# Side-chain swaps in a minibinder against a MarR family regulator

A largely helical surface that mixes greasy side chains with acidic and polar ones poses a chemical problem: a binder must cover nonpolar area without stranding charged or hydrogen-bonding groups. Such a site, on a MarR family transcriptional regulator from Halanaerobiales, was addressed with a 77-residue minibinder.

Target sequence: MNLDERINIAERILTDFVEIIFEHVSEVDKDFSIEEHFLIELIGQRESATMSELASFFSTPPTTMTSIVNRLIEKGYLSRCRSEKDRRVVLISLSAKGEEYYRNHKQEYKGIFKKYLFNLSEEELKKTSQLLAKVKKALLNK

Starting binder: SRRSRLLKSIFYYALMVIRVDGDYELGLKLLRFVLENADDDDDDDRELKSKVREVIREVMEKTGNSKVRRLARRILS

All structures and effects on binding were computed, not measured. Each variant was built from the best design so far, called the template. The starting design could not be placed reliably on the target.

## 1. Positions 15 and 33

With L to N at position 15 and F to A at position 33, the binder's hold was predicted to loosen. These swaps removed nonpolar bulk from binder helices 1 and 2, but neither design docked reliably, so contacts offered no explanation.

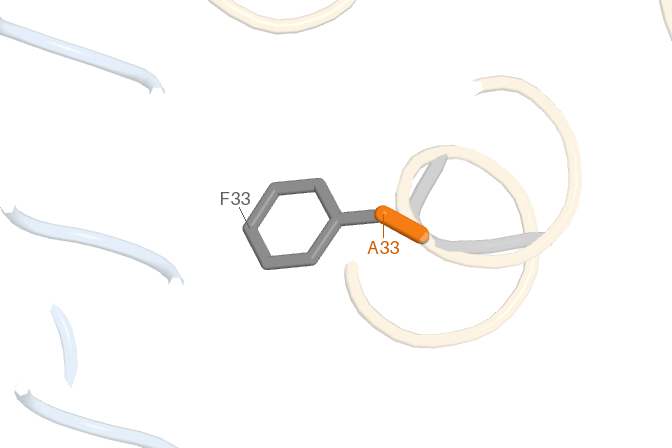
The F to A swap at position 33 is overlaid without target residues; close-ups show old side chains gray, new ones orange and target residues blue. Only one of the repeated predictions is pictured each time, with dashes for its possible hydrogen bonds; some don't hold up in repeat predictions, and the text doesn't count them.

## 2. Position 16

Under M to F at position 16, predicted binding was better. A defined complex emerged, with the ring on helix 1 lying against target F38, E41, L42, Q45, F57 and F58. A rigid aromatic group probably filled this phenylalanine-rich pocket better than flexible methionine. This variant became the template.

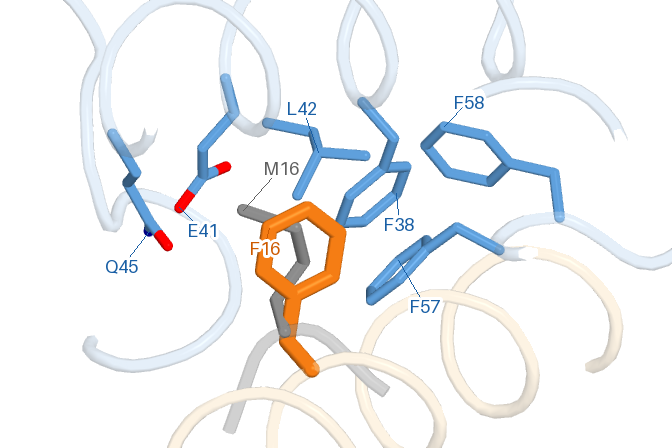
The M to F swap at position 16 is shown with target F38, E41, L42, Q45, F57 and F58.

## 3. Position 15

In the variant with L to F at position 15, the modelled hold was far weaker. Leucine had rested on target F57 and F58, whereas phenylalanine left no reliable placement. The larger ring may not have fitted beside them.

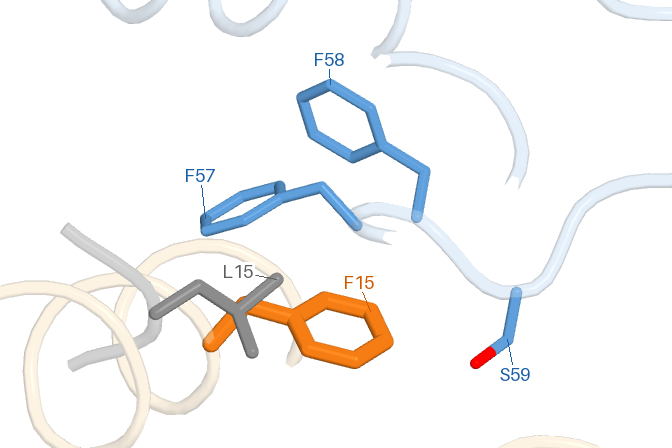
The L to F swap at position 15 is shown with target F57, F58 and S59.

## 4. Positions 9 and 33

The variant carrying S to A at position 9 and F to Y at position 33 was predicted to bind about as well as the template, which was retained. Position 9, on helix 1, went from grazing target I34, F38 and Y109 to packing against F22 and I34, while position 33 moved from target E11 to T15. The binder shifted, and its R2 and R32 formed salt bridges with target E23 and E11, respectively, without evident net benefit.

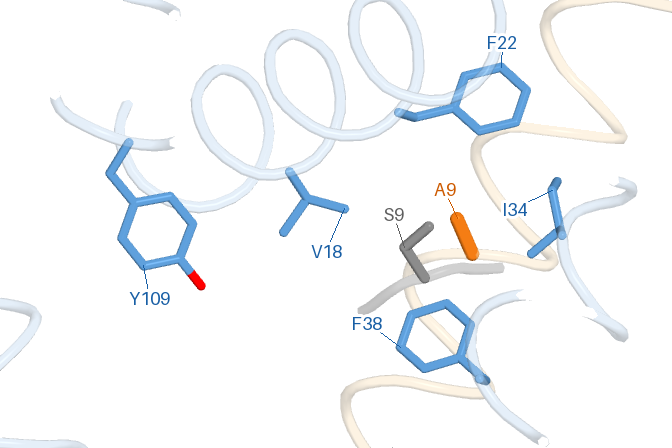
The S to A swap at position 9 is shown with target V18, F22, I34, F38 and Y109.

## 5. Positions 2 and 12

With R to E at position 2 and Y to L at position 12, the hold was expected to loosen. Position 2 made no lasting contact in either form, and leucine met the same target residues as tyrosine: I34, E35, F38 and F58. Contacts thus left the loss unexplained, although a smaller side chain or added negative charge near an acidic surface could have contributed.

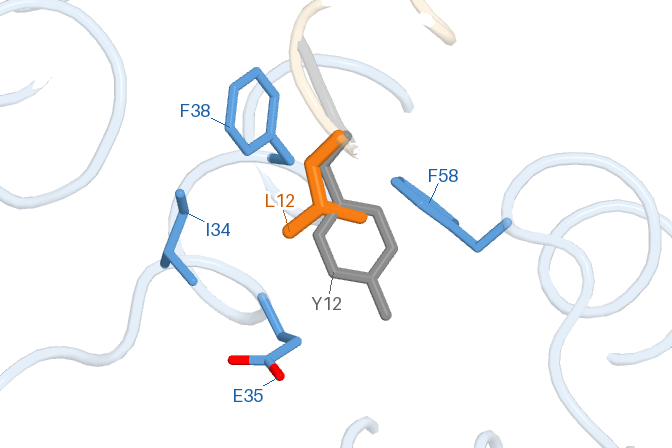
The Y to L swap at position 12 is overlaid beside target I34, E35, F38 and F58.

## 6. Positions 5 and 29

Under R to H at position 5 and K to R at position 29, computed binding was essentially unaffected. Histidine packed on target I34 as arginine had, position 29 lost only a faint contact with target E11, and the binder repositioned. Neither swap was kept.

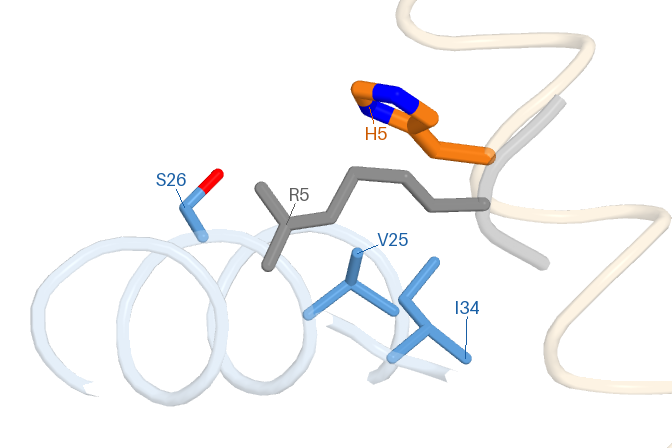
The R to H swap at position 5 is shown with target V25, S26 and I34.

## 7. Position 51

In the variant with K to R at position 51, the predicted hold was about the same, and the template stood. Lysine on helix 3 had brushed target loop residues S59 and T60; arginine hydrogen-bonded to T60 and the backbone of target F58. Such bonds may have done little more than replace bonds to water.

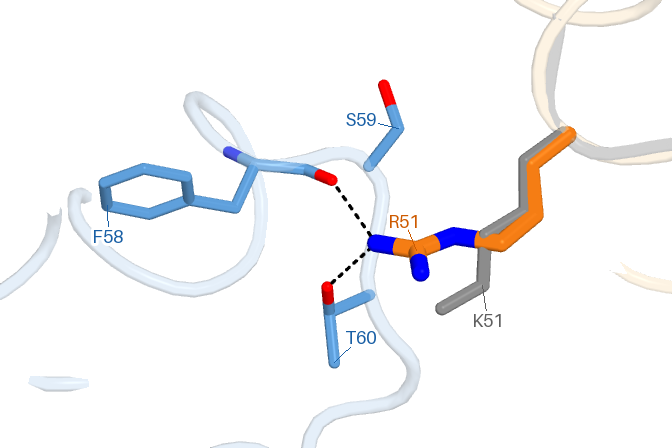
The K to R swap at position 51 is shown with target F58, S59 and T60.

## 8. Positions 13 and 21

The variant combining Y to S at position 13 with D to S at position 21 was computed to be neither clearly stronger nor weaker. The binder shifted, giving up Y13's packing on target K110 and F113 and D21's salt bridge with K110; the serine at 13 only skimmed target F38. The lost contacts appeared dispensable, but the swaps were not adopted.

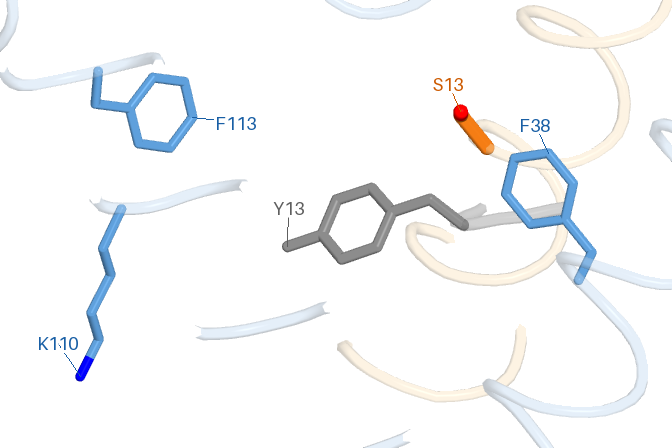
The Y to S swap at position 13 is shown with target F38, K110 and F113.

## 9. Positions 16 and 29

With F to V at position 16 and K to N at position 29, the hold was predicted to loosen sharply. No dependable complex remained. Binder K29 had only grazed target E11, so shortening the side chain in the pocket at target F38, F57 and F58 was the likelier cause, though it was not tested alone.

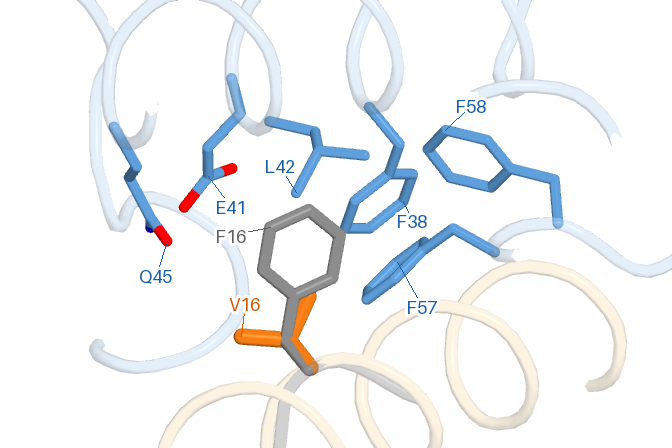
The F to V swap at position 16 is overlaid beside target F38, L42, F57 and F58.

## 10. Position 9

Under S to F at position 9, modelled binding was better. Where serine had made only glancing contacts, the ring packed against target V18, I21, F22, I34 and F38, apparently filling a second hydrophobic pocket. Binder R2 gained a salt bridge with target E23, and binder K8 and Y13 reached target I34 and V18, respectively, while binder L6 left V18. This variant became the template.

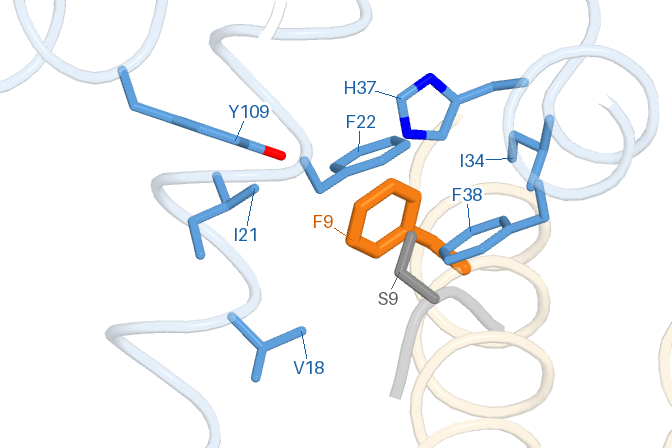
The S to F swap at position 9 is shown with target V18, I21, F22, I34 and F38.

## 11. Position 51

With K to R at position 51 in the new template, the predicted hold was essentially unchanged. Arginine replaced lysine's faint contacts with hydrogen bonds to target T60 and the backbone of F58 and S59. Extra bonds to this loop again brought no clear benefit, and lysine stayed.

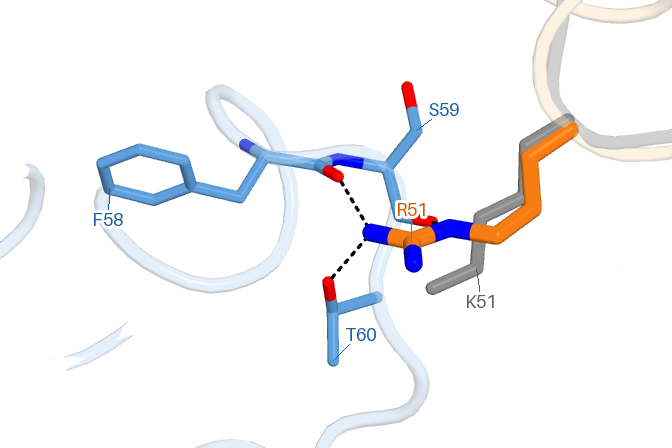
The K to R swap at position 51 is shown with target F58, S59 and T60.

## 12. Position 16

The variant with F to Y at position 16 was predicted to be a much weaker binder. Tyrosine lost phenylalanine's packing and only grazed target Q45 and F57, suggesting that the pocket could not accommodate a hydroxyl group. Binder V20 picked up target Q45, while binder K8 lost target E35.

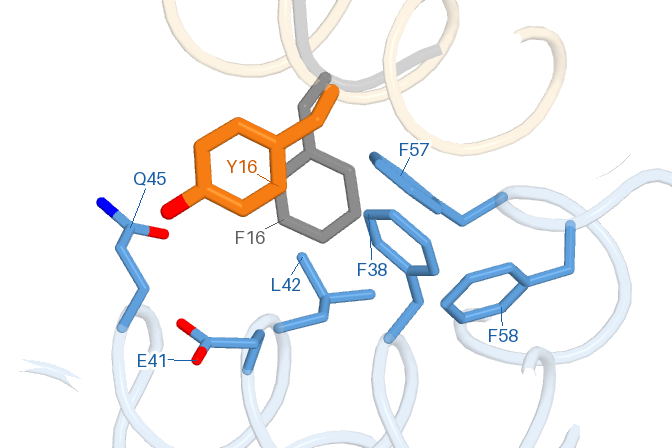
The F to Y swap at position 16 is shown with target F38, L42, Q45, F57 and F58.

## 13. Position 51

With K to W at position 51, the hold was expected to loosen. Lysine had brushed target S59 and T60, tryptophan brushed only S59, and binder K8 came off target I34. The polar loop probably offered a bulky ring little to pack against.

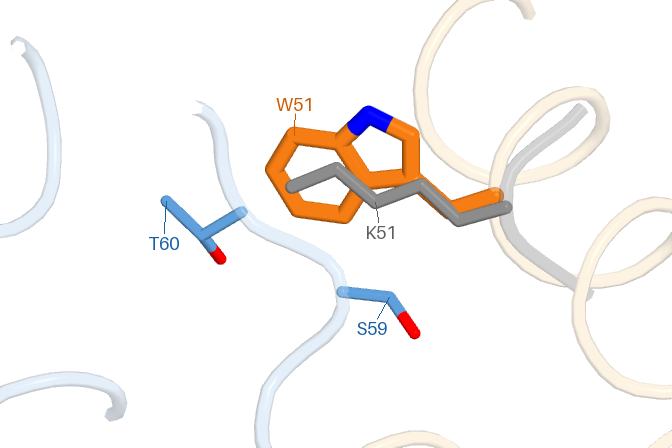
The K to W swap at position 51 is shown with target S59 and T60.

## 14. Position 19

Under R to I at position 19, computed binding was far worse. Arginine on helix 1 had lain against target F57 and hydrogen-bonded to S59 and the backbone of S56 and F57. Isoleucine, with neither the reach nor the side-chain donors, presumably could not replace that anchor, and the binder lost its defined placement.

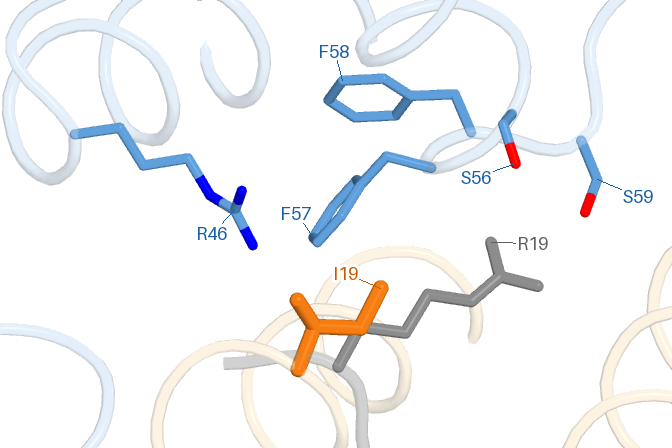
The R to I swap at position 19 is shown with target S56, F57, F58 and S59.

## 15. Position 32

In the variant with R to L at position 32, the modelled hold was about the same, and the swap was set aside. Helix 2 lost its salt bridge with target E11, and binder E36 came near that like charge, while binder I10 gained packing on target V18. Either the salt bridge contributed little or the changes offset one another.

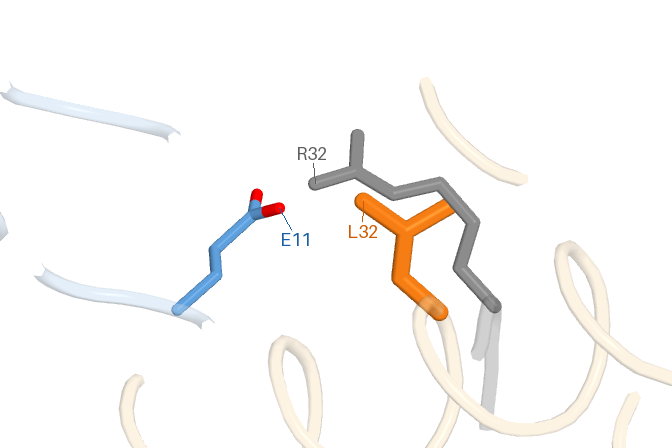
The R to L swap at position 32 is shown with target E11.

## 16. Position 15

The variant with L to E at position 15 was predicted to bind far more weakly. Leucine's packing on target F57 and F58 gave way to an uncertain placement, plausibly because a carboxylate is costly to bury against aromatic rings.

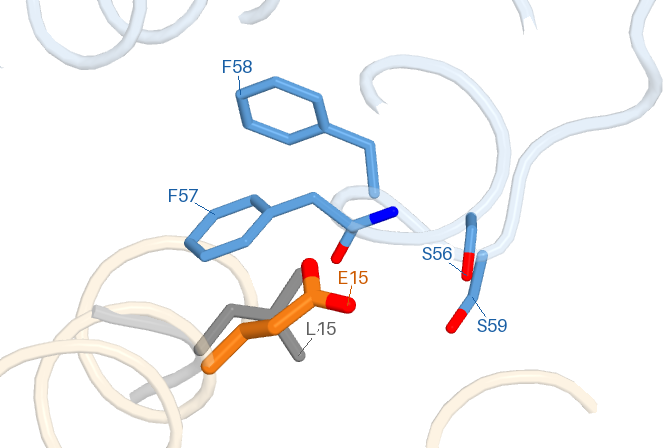
The L to E swap at position 15 is overlaid beside target S56, F57, F58 and S59.

## 17. Position 9

With F to N at position 9, the hold was predicted to loosen greatly. Asparagine kept target F22 and I34 but lost V18, I21 and F38, probably being too small and polar for the pocket. The binder shifted, and its R5, K8 and Y13 lost packing on target F22, E35 and F38, respectively.

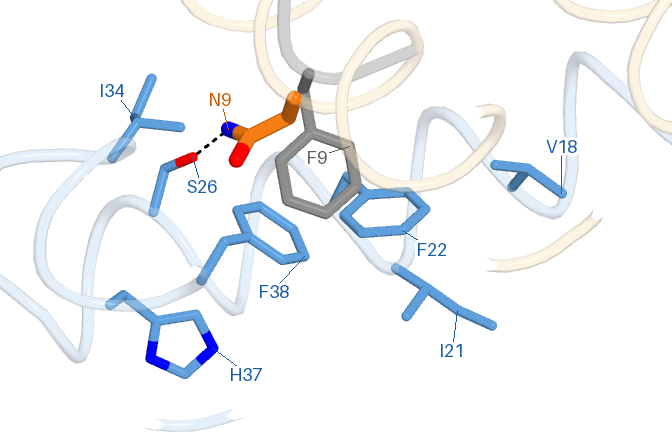
The F to N swap at position 9 is shown with target V18, I21, F22, I34 and F38.

## 18. Positions 10 and 20

Under I to T at position 10 and V to Q at position 20, both on helix 1, predicted binding was better. Threonine packed on target V18, which isoleucine had only grazed. Glutamine kept valine's contact with target F57 and added hydrogen bonds to Q45 and R46, while binder K8 lost packing on target E35. An amide plausibly suited this polar rim, but the two effects were not separated. Both swaps were kept.

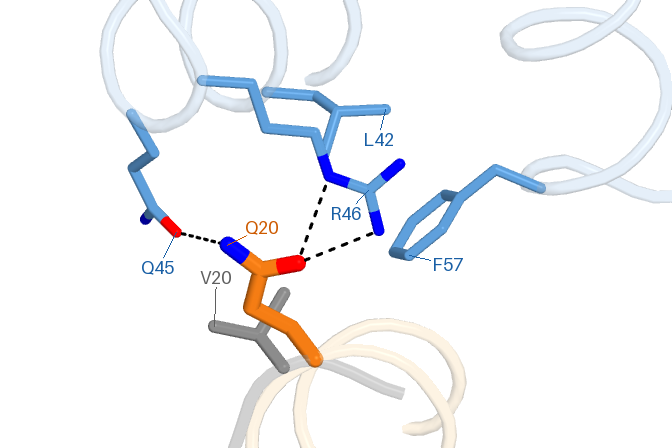
The V to Q swap at position 20 is shown with target L42, Q45, R46 and F57.

## What the target favored

The best design was variant 18, carrying F9, T10, F16 and Q20. It formed a confidently modelled interface and was predicted to bind far better than the starting design.

Final binder: SRRSRLLKFTFYYALFVIRQDGDYELGLKLLRFVLENADDDDDDDRELKSKVREVIREVMEKTGNSKVRRLARRILS

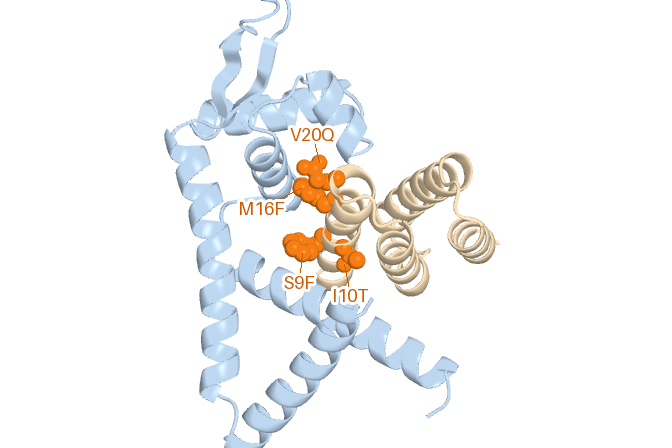
The final complex is shown with the target pale blue, the binder pale orange and side chains differing from the start as orange spheres.

The predictions favored an interface carried by binder helix 1, with phenylalanine at position 9 against target V18, I21, F22, I34 and F38, and at position 16 against target F38, L42, F57 and F58. They also favored leucine at 15 beside target F57 and F58, and arginine at 19 to bond with the target backbone near S59. Threonine at 10 and glutamine at 20 helped as a pair, while the support for tyrosine at 12 came only from a double swap.

The models argued against small polar residues at binder position 9, tyrosine and probably valine at 16, phenylalanine or glutamate at 15, isoleucine at 19 and tryptophan at 51. Additional polar contacts at the periphery generally brought little predicted gain, so the priority was a close nonpolar fit in both pockets, with the R19 anchor preserved.